Variants of a minibinder against flagellar assembly protein FliH

The target was flagellar assembly protein FliH: MLHRKVRPYVPLSFDENKKTPQESKINEEIIKKGYEEGFNKGYKEGFNEGVKKGYEEGFNKGQKEIKEKSDELSKTTEVFKNLIKELREFKHKQIESLLPQILKLAFQIAEKVVATKISLDKEATLSIVKEALKTIPLSEEKIIIKISPEDYDYISQKIDELEIDRASIQIEPSDEIKGGCSIETQSQHIVSTVEQRLKEIENALNSILSQ

The starting binder was: SGEEQRKVIEKAIEIVRKIAEGSEIEDEADEIVDELEKAKEEPSPEKVIVAILAIATVYVLIPAVTKKDIAEELRELRRLIPEAIREEIRRRSQ

The two are predicted to dock like this:
């Protein structure tokens, strides 16, 4: 962006007390021109440096986030792949005749798989907590967040970094929580734990398990 | 045999895409869908289980999807899964 700037002004001397007027005027023009050139160079260099630094920082952060997501996806994909492989290799025909029992076992395995993924990615728990808090009316001011002991240290450390406009947030570890969170307020009890959400799906499909 | 199992996997793909749309894990869900598409090409009882696990995994990771929402999405699967099981049981009893 090229802008004509407010010119530096050199009003230091304009009377006869500096009565070498040609030398004084030349010095004033040299200083003014040096100031204008230094200001323009410094502005351009500062702007270019700020844009370059901002772009580099954004690119590096984006690359790190992409790599972290890629690693997370690779681990999740590998778990599903290994599950398929184990089921295929373990006497397929005998297991297939027990499909209702296999589904029950599969939900037990899914609980461990999802809990493992959440424990490997502490940002997932933080995101779950943030999203669950959005469902709580701002009028609720006493909020108790229960999380797994494994997530407690990380989330407690990060709570001060959260820009949450709420008067009181208390984080408590709970051995009953394998992953996710449970939030209690004066009027609400929000359960977003891995176990509860998997149970909700199992219950929604329970006609299969009772056949 | 494979037709009823394929229907379960197809429905699971639709559910995963729908519940993950616009979420922070939409890209991860797309990779899961890619694996389910491969599973659909050679349907089997274990791939029906994998499809159900895929739905569960995505649902756990997206708190914005409510219990009511997921139950609504699972309504058709409640019908399709028993048919896939009965198809396999009938095949094995011969």
């Amino acid at each position: 962006m090229l802008h004509r700037k407010v010119r530096p002004y050199v009003p230091l001397s304009f009377d006869e007390n500096k009565k070498t007027p040609q030398e004084s005027k030349i010095n004033e023009e040299i200083i003014k021109k040096g100031y204008e050139e230094g200001f323009n160079k410094g502005y351009k260099e500062g702007f270019n440096e700020g844009v370059k630094k901002g772009y580099e920082e954004g690119f590096n952060k984006g690359q790190k986030e992409i790599k972290e997501k890629s690693d997370e996806l690779s681990k999740t994909t590998e778990v599903f792949k290994n599950l398929i492989k184990e089921l295929r290799e373990f006497k397929h025909k005998q297991i297939e005749s027990l499909l209702p029992q296999i589904l029950k076992l599969a939900f037990q395995i899914a609980e461990k798989v999802v809990a493992t993924k959440i424990s490997l990615d502490k940002e997932a728990t933080l995101s779950i907590v943030k999203e669950a808090l959005k469902t709580i009316p701002l009028s609720e001011e006493k909020i108790i967040i229960k999380i797994s002991p494994e997530d407690y240290d990380y989330i407690s450390q990060k709570i001060d970094e959260l820009e949450i406009d709420r008067a009181s947030i208390q984080i408590e570890p709970s051995d009953e929580i394998k992953g996710g969170c449970s939030i209690e307020t004066q009027s609400q009890h929000i359960v977003s734990t891995v176990e509860q959400r998997l149970k909700e799906i199992e219950n929604a499909l329970n006609s299969i398990l009772s056949q | 045999s494979g037709e009823e199992q394929r229907k379960v996997i197809e429905k699971a793909i639709e559910i995963v895409r729908k519940i993950a749309e616009g979420s922070e894990i939409e890209d991860e869900a797309d990779e899961i869908v890619d694996e389910l598409e491969k599973a659909k090409e050679e349907p089997s009882p274990e791939k029906v289980i994998v499809a159900i696990l895929a739905i569960a995994t995505v649902y756990v990771l997206i708190p914005a999807v409510t219990k009511k929402d997921i139950a609504e999405e699972l309504r058709e699967l409640r019908r399709l899964i028993p048919e896939a099981i009965r198809e396999e049981i009938r095949r094995r009893s011969q």

All structures and changes in binding described here were predicted by computation, and none was measured.

The first step put arginine in place of the binder's Tyr59, which lay against target Arg197 and Ile201 and formed hydrogen bonds to Glu200 and, through the backbone, Arg197. Predictions indicated that this may render the binder less potent than the starting design, which remained the reference. The variant had no reliable placement on FliH, perhaps because a positive charge had replaced a ring beside Arg197.

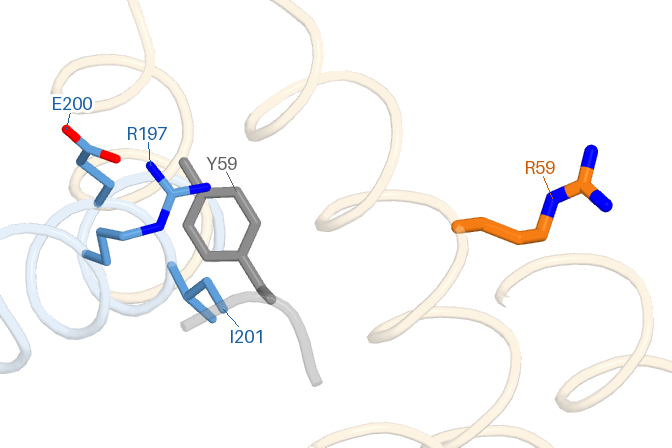
Arginine (orange) in place of Tyr59 (gray), overlaid on the reference pose with target Arg197, Glu200 and Ile201 (blue). Throughout, dashed lines are the polar contacts of just the one model drawn; some don't hold up in repeat predictions, and the text doesn't count them.

The second step put aspartate in place of Thr66, a binder loop residue with no consistent target contact. Seemingly, the variant's predicted affinity was lower than that of the reference. Its position was uncertain, and the contacts did not explain the loss.

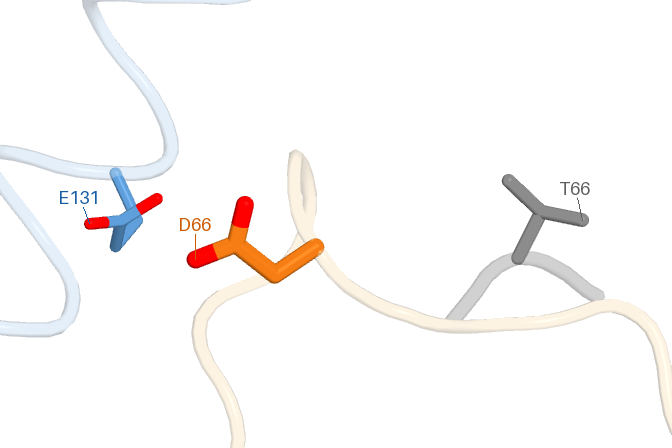
Aspartate in place of Thr66, overlaid near target Glu131.

The third step combined arginine in place of Ala56, which grazed target Leu198 and Ile201, with leucine in place of Tyr59, the ring against Arg197 and Ile201. With these mutations, computed affinity fell sharply. No dependable complex emerged. A long, charged side chain may have suited the nonpolar patch poorly, although neither mutation was tested alone.

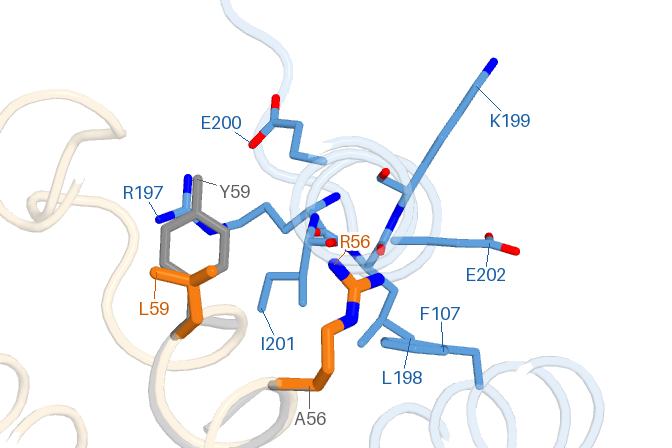
Arginine and leucine in place of Ala56 and Tyr59, overlaid near target Phe107, Arg197, Leu198 and Ile201.

Next came glutamate in place of Tyr59, the hydrogen-bonding partner of target Glu200. Modeling suggested that the binder lost a great deal of affinity. The binding mode was unresolved, but glutamate plausibly gave up the ring's packing while bringing a like charge toward Glu200.

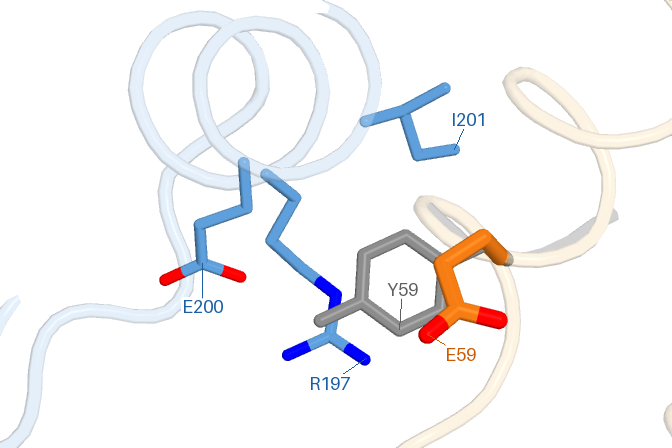
Glutamate in place of Tyr59, overlaid near target Arg197, Glu200 and Ile201.

The fifth step put tyrosine in place of Leu53, which extended from the binder's third helix to target Leu83, Ala106 and Ala110. With this mutation, the binder was predicted to grip the target far worse. It found no clear placement, possibly because the ring was too bulky for the close approach to those alanines.

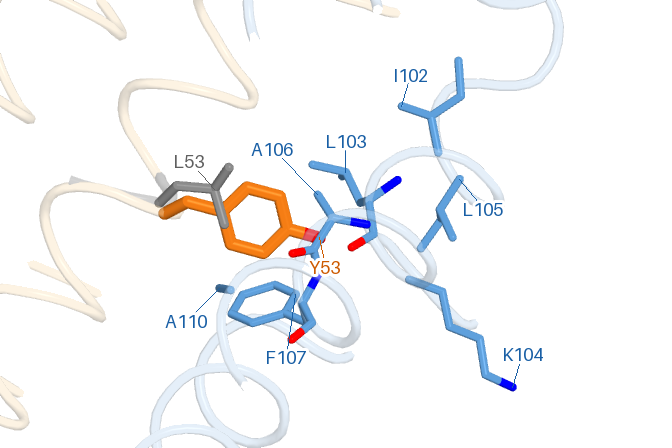
Tyrosine in place of Leu53, overlaid near target Ala106, Phe107 and Ala110.

In the binder's fourth helix, aspartate was tried in place of Ile81, which rested on target Ile208. By prediction, this may leave the binder less potent than the reference. New contacts could not be assigned, though a carboxylate would probably be a poor partner for that hydrophobic surface.

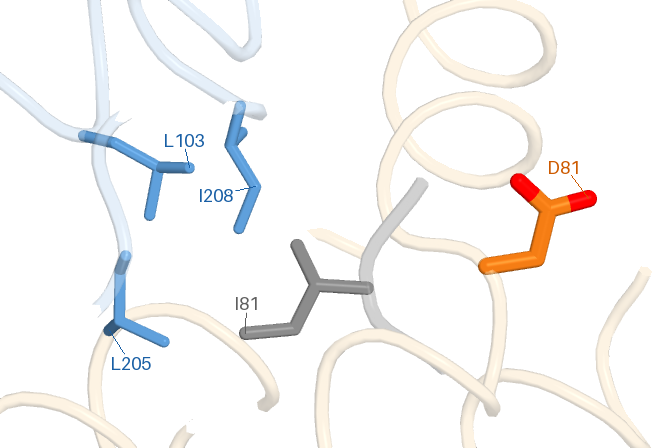
Aspartate in place of Ile81, overlaid near target Leu103, Leu205 and Ile208.

The seventh step put histidine in place of Pro63, a binder loop residue lying against target Ile128 and Glu131. The variant's modeled affinity appeared lower than that of the reference. Its arrangement on the target was uncertain. Proline restricts the backbone and may have held the loop in a useful shape.

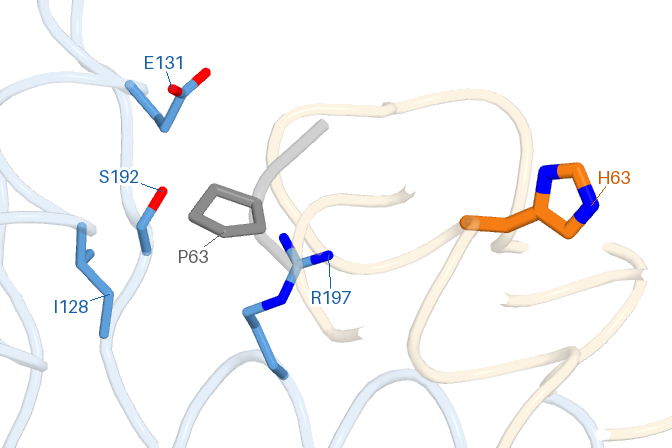
Histidine in place of Pro63, overlaid near target Ile128, Glu131, Ser192 and Arg197.

The eighth step paired leucine in place of Ala56 with isoleucine in place of Val60. The alanine had brushed target Leu198 and Ile201, while the valine sat among Val114, Val194, Arg197 and Leu198. With both mutations, predicted affinity fell. No trustworthy pose resulted, and either enlargement could have crowded this closely fitted region.

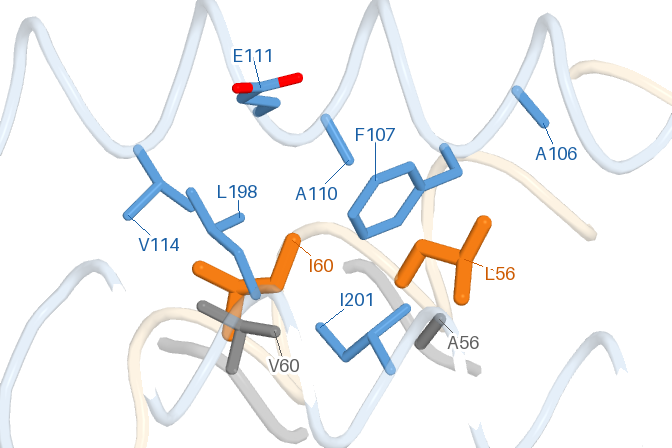
Leucine and isoleucine in place of Ala56 and Val60, with target Phe107, Val114, Leu198 and Ile201.

Glycine in place of the lightly engaged Ala56 was then combined with tyrosine in place of Ile85, which touched target Leu99. Modeling suggested that the binder lost affinity. The complex was poorly defined. Glycine may have loosened the helix, or tyrosine may have fitted badly, but their effects could not be separated.

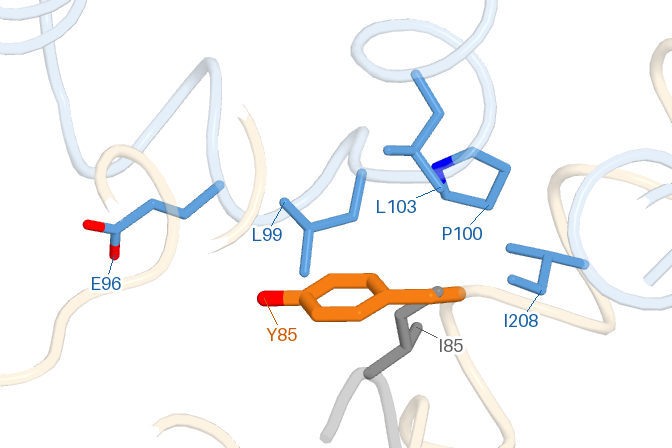
Tyrosine in place of Ile85, overlaid near target Leu99, Leu103 and Ile208.

The tenth step put threonine in place of Arg92, near the binder's C terminus and without a lasting target contact. The binder was expected to grip the target about the same, and the reference was unchanged. Threonine also made no persistent contact, which probably explained the tolerance.

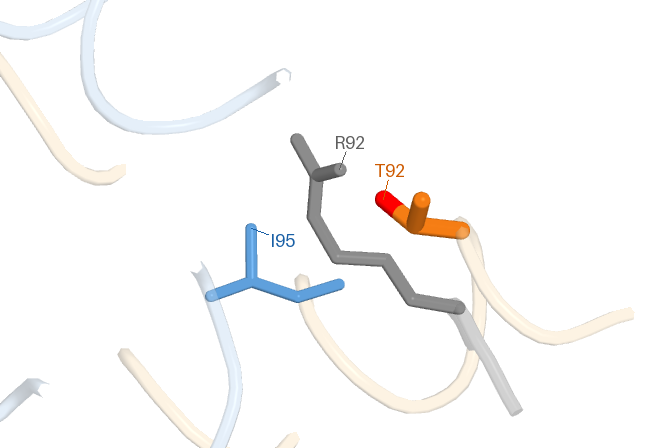
Threonine in place of Arg92 near target Ile95, with the old binder overlaid on the new pose.

The eleventh step put tyrosine in place of Ile81, the neighbor of target Ile208. Calculations indicated that this may render the binder less potent than the reference. No firm pose was obtained. Together with the aspartate result, this suggested a preference for an aliphatic side chain of moderate size.

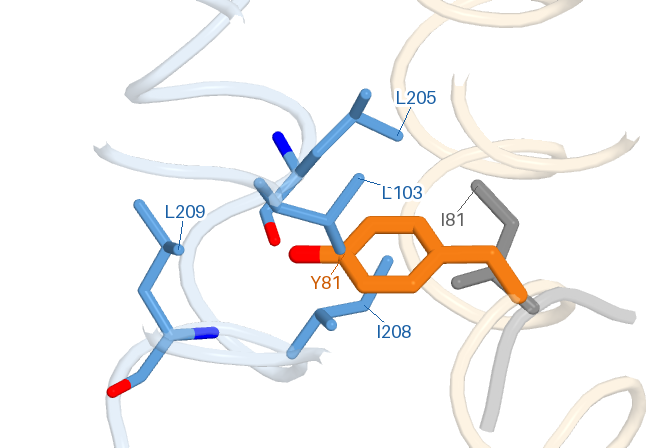
Tyrosine in place of Ile81, overlaid near target Leu205, Ile208 and Leu209.

The twelfth step put tyrosine in place of Pro45 and histidine in place of Arg92, two binder residues that did not regularly meet the target. Seemingly, the variant's computed affinity was lower than that of the reference. Its placement was unreliable, and the contacts offered no explanation.

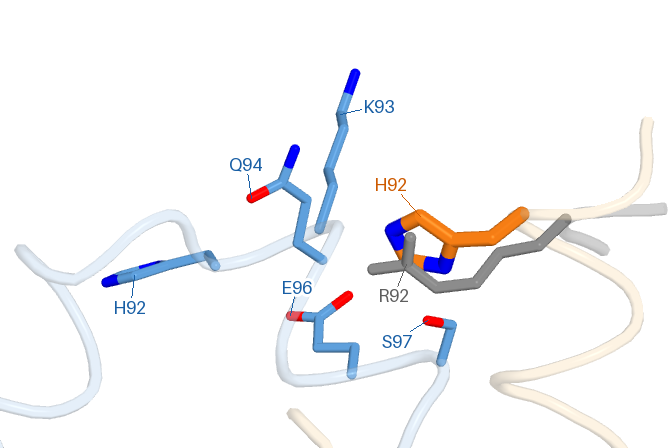
Histidine in place of binder Arg92, overlaid near target Lys93, Glu96 and Ser97.

Phenylalanine in place of Glu35, which had no stable target partner, came next, along with glutamine in place of Leu61, which leaned on target Lys117. With this pair, predicted affinity fell. The bound geometry was unclear. Weaker packing against the lysine's hydrocarbon stem was one possible cause, but neither mutation was isolated.

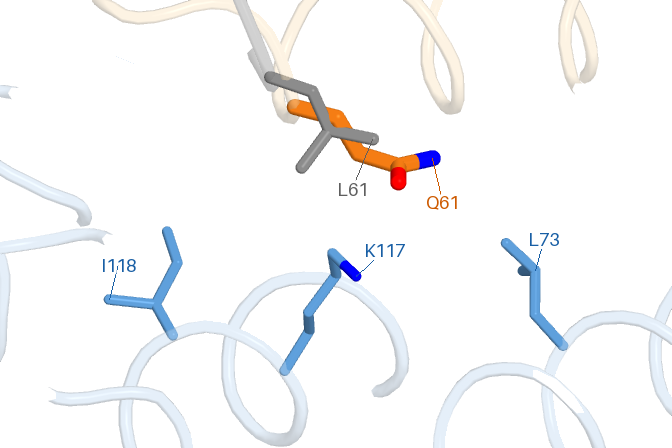
Glutamine in place of Leu61, with target Leu73, Lys117 and Ile118.

The fourteenth step put phenylalanine in place of Tyr59 and valine in place of Lys67. Both old residues had met target Glu200, the tyrosine by a hydrogen bond and the lysine by packing. Modeling suggested that the binder gained affinity, and this variant became the reference. Phe59 lost that hydrogen bond but kept the packing against Arg197 and Ile201 and the backbone bond to Arg197. Val67 touched target Glu200 and Ala204, the pose shifted, and binder Ala56 settled against target Phe107. The ring at position 59 thus seemed to matter more than its hydroxyl, although the gain could not be credited to either mutation alone.

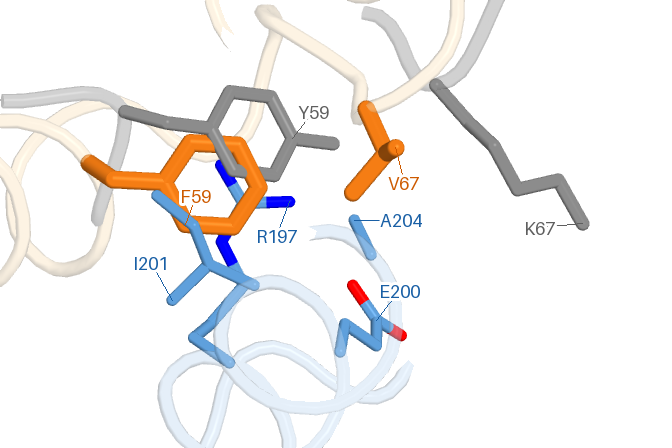
Phenylalanine and valine in place of Tyr59 and Lys67, with target Arg197, Glu200, Ile201 and Ala204.

The fifteenth step put valine in place of Ile62, a binder loop residue that lay against target Glu131 and shared a backbone hydrogen bond with Arg197. With this mutation, the binder was predicted to grip the target far better, and it became the reference. Val62 preserved both contacts, while binder Gly22 gained a backbone hydrogen bond to target Lys134. Trimming one carbon may have let both binder loops sit more snugly, though the contacts only partly explained so large a gain.

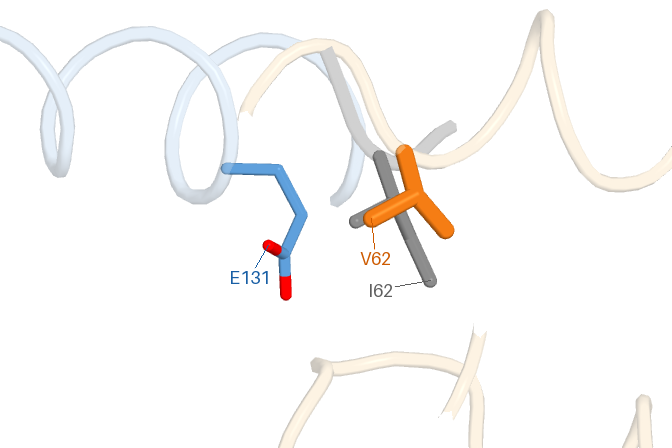
Valine in place of Ile62, with target Glu131.

Asparagine was then tried in place of Ser23, a binder loop residue that skimmed target Glu131 and Lys134. By prediction, this may render the binder much less potent than the reference. Asn23 only grazed Glu131, and the bond from binder Gly22 to Lys134 disappeared. Binder Glu24 gained a salt bridge to target Lys130 but stopped packing against Lys130 and Glu131. The larger side chain probably disturbed the loop's fit by more than the salt bridge could repay.

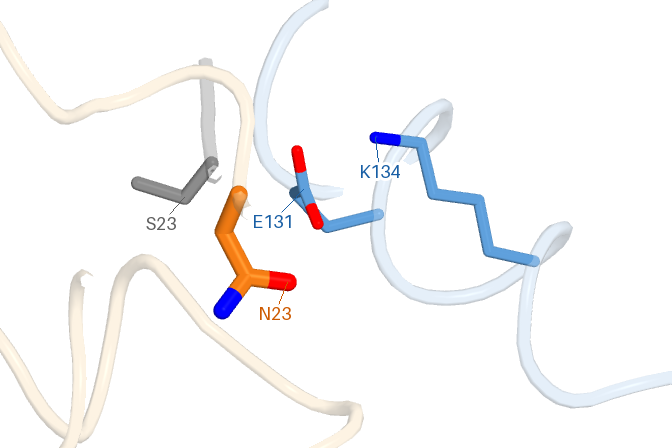
Asparagine in place of Ser23, with target Glu131 and Lys134.

The seventeenth step put glutamate in place of Ile81, which in the current reference only brushed target Leu99. With this mutation, computed affinity fell steeply. Glu81 made slight contact with target Leu209, the binder shifted, and its Ile85 replaced its Pro82 against Leu99. As with aspartate, a charge among hydrophobic residues was the likely cost.

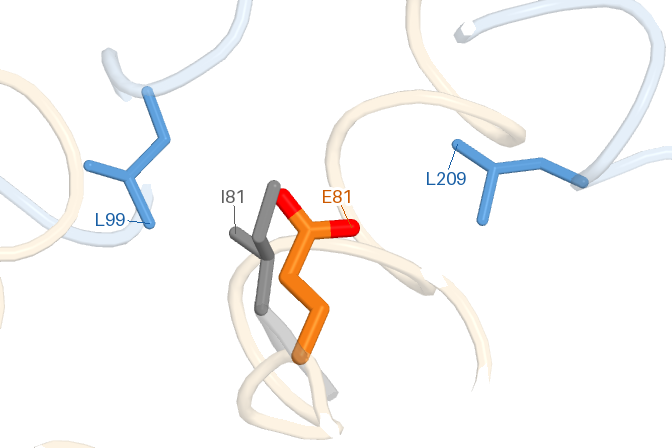
Glutamate in place of Ile81, with target Leu99 and Leu209.

The eighteenth step put alanine in place of Leu53, which now rested on target Ile109 and Ala110. Modeling suggested that the binder gained affinity, and the mutation was kept. Ala53 met target Ala106 and Ile109, binder Ile49 gained contact with Leu105 and Ala106, and binder Ile52 exchanged Phe107 for Ala106, while binder Pro82 left Leu99. A small side chain may have let the helices approach more closely, consistent with the loss predicted for tyrosine here.

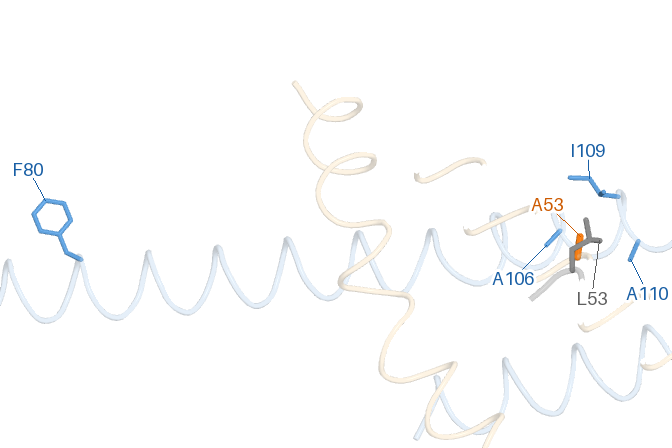
Alanine in place of Leu53, with target Phe80, Ala106, Ile109 and Ala110.

The best design carried Ala53, Phe59, Val62 and Val67 and was predicted to bind far better than the start, in a well-defined complex. Its sequence was: SGEEQRKVIEKAIEIVRKIAEGSEIEDEADEIVDELEKAKEEPSPEKVIVAIAAIATVFVLVPAVTVKDIAEELRELRRLIPEAIREEIRRRSQ

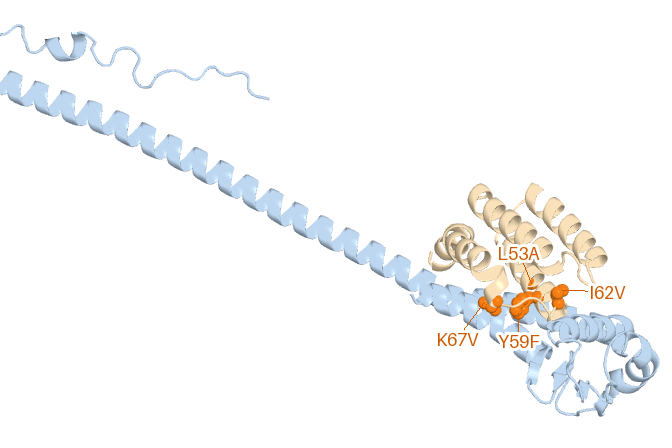
The final complex, with the target pale blue, the binder pale orange and the changed side chains as orange spheres.

Overall, the predictions favored a closely fitted, largely nonpolar binder face against the FliH helices. In the third helix, this meant a small residue at 53 near target Ala106 and Ile109, supported by Ile49 and Ile52, an aromatic ring at 59 against Arg197 and Ile201, and Val60 among Val114, Val194 and Leu198. The following loop did best with valine at 62 and proline at 63, and binder positions 59, 62 and 65 held target Arg197 through backbone hydrogen bonds. Serine was preferred to asparagine at 23, beside the bond from Gly22 to target Lys134. In the fourth helix, aliphatic residues at 67, 81 and 85 met target Ala204, Leu99 and Ile102, respectively.

The predictions disfavored charge at binder position 59, acidic residues at 66 and 81, and tyrosine at 53 or 81. They also leaned against replacing Ala56, Val60, Leu61 or Ile85, although those residues were changed only in paired mutations.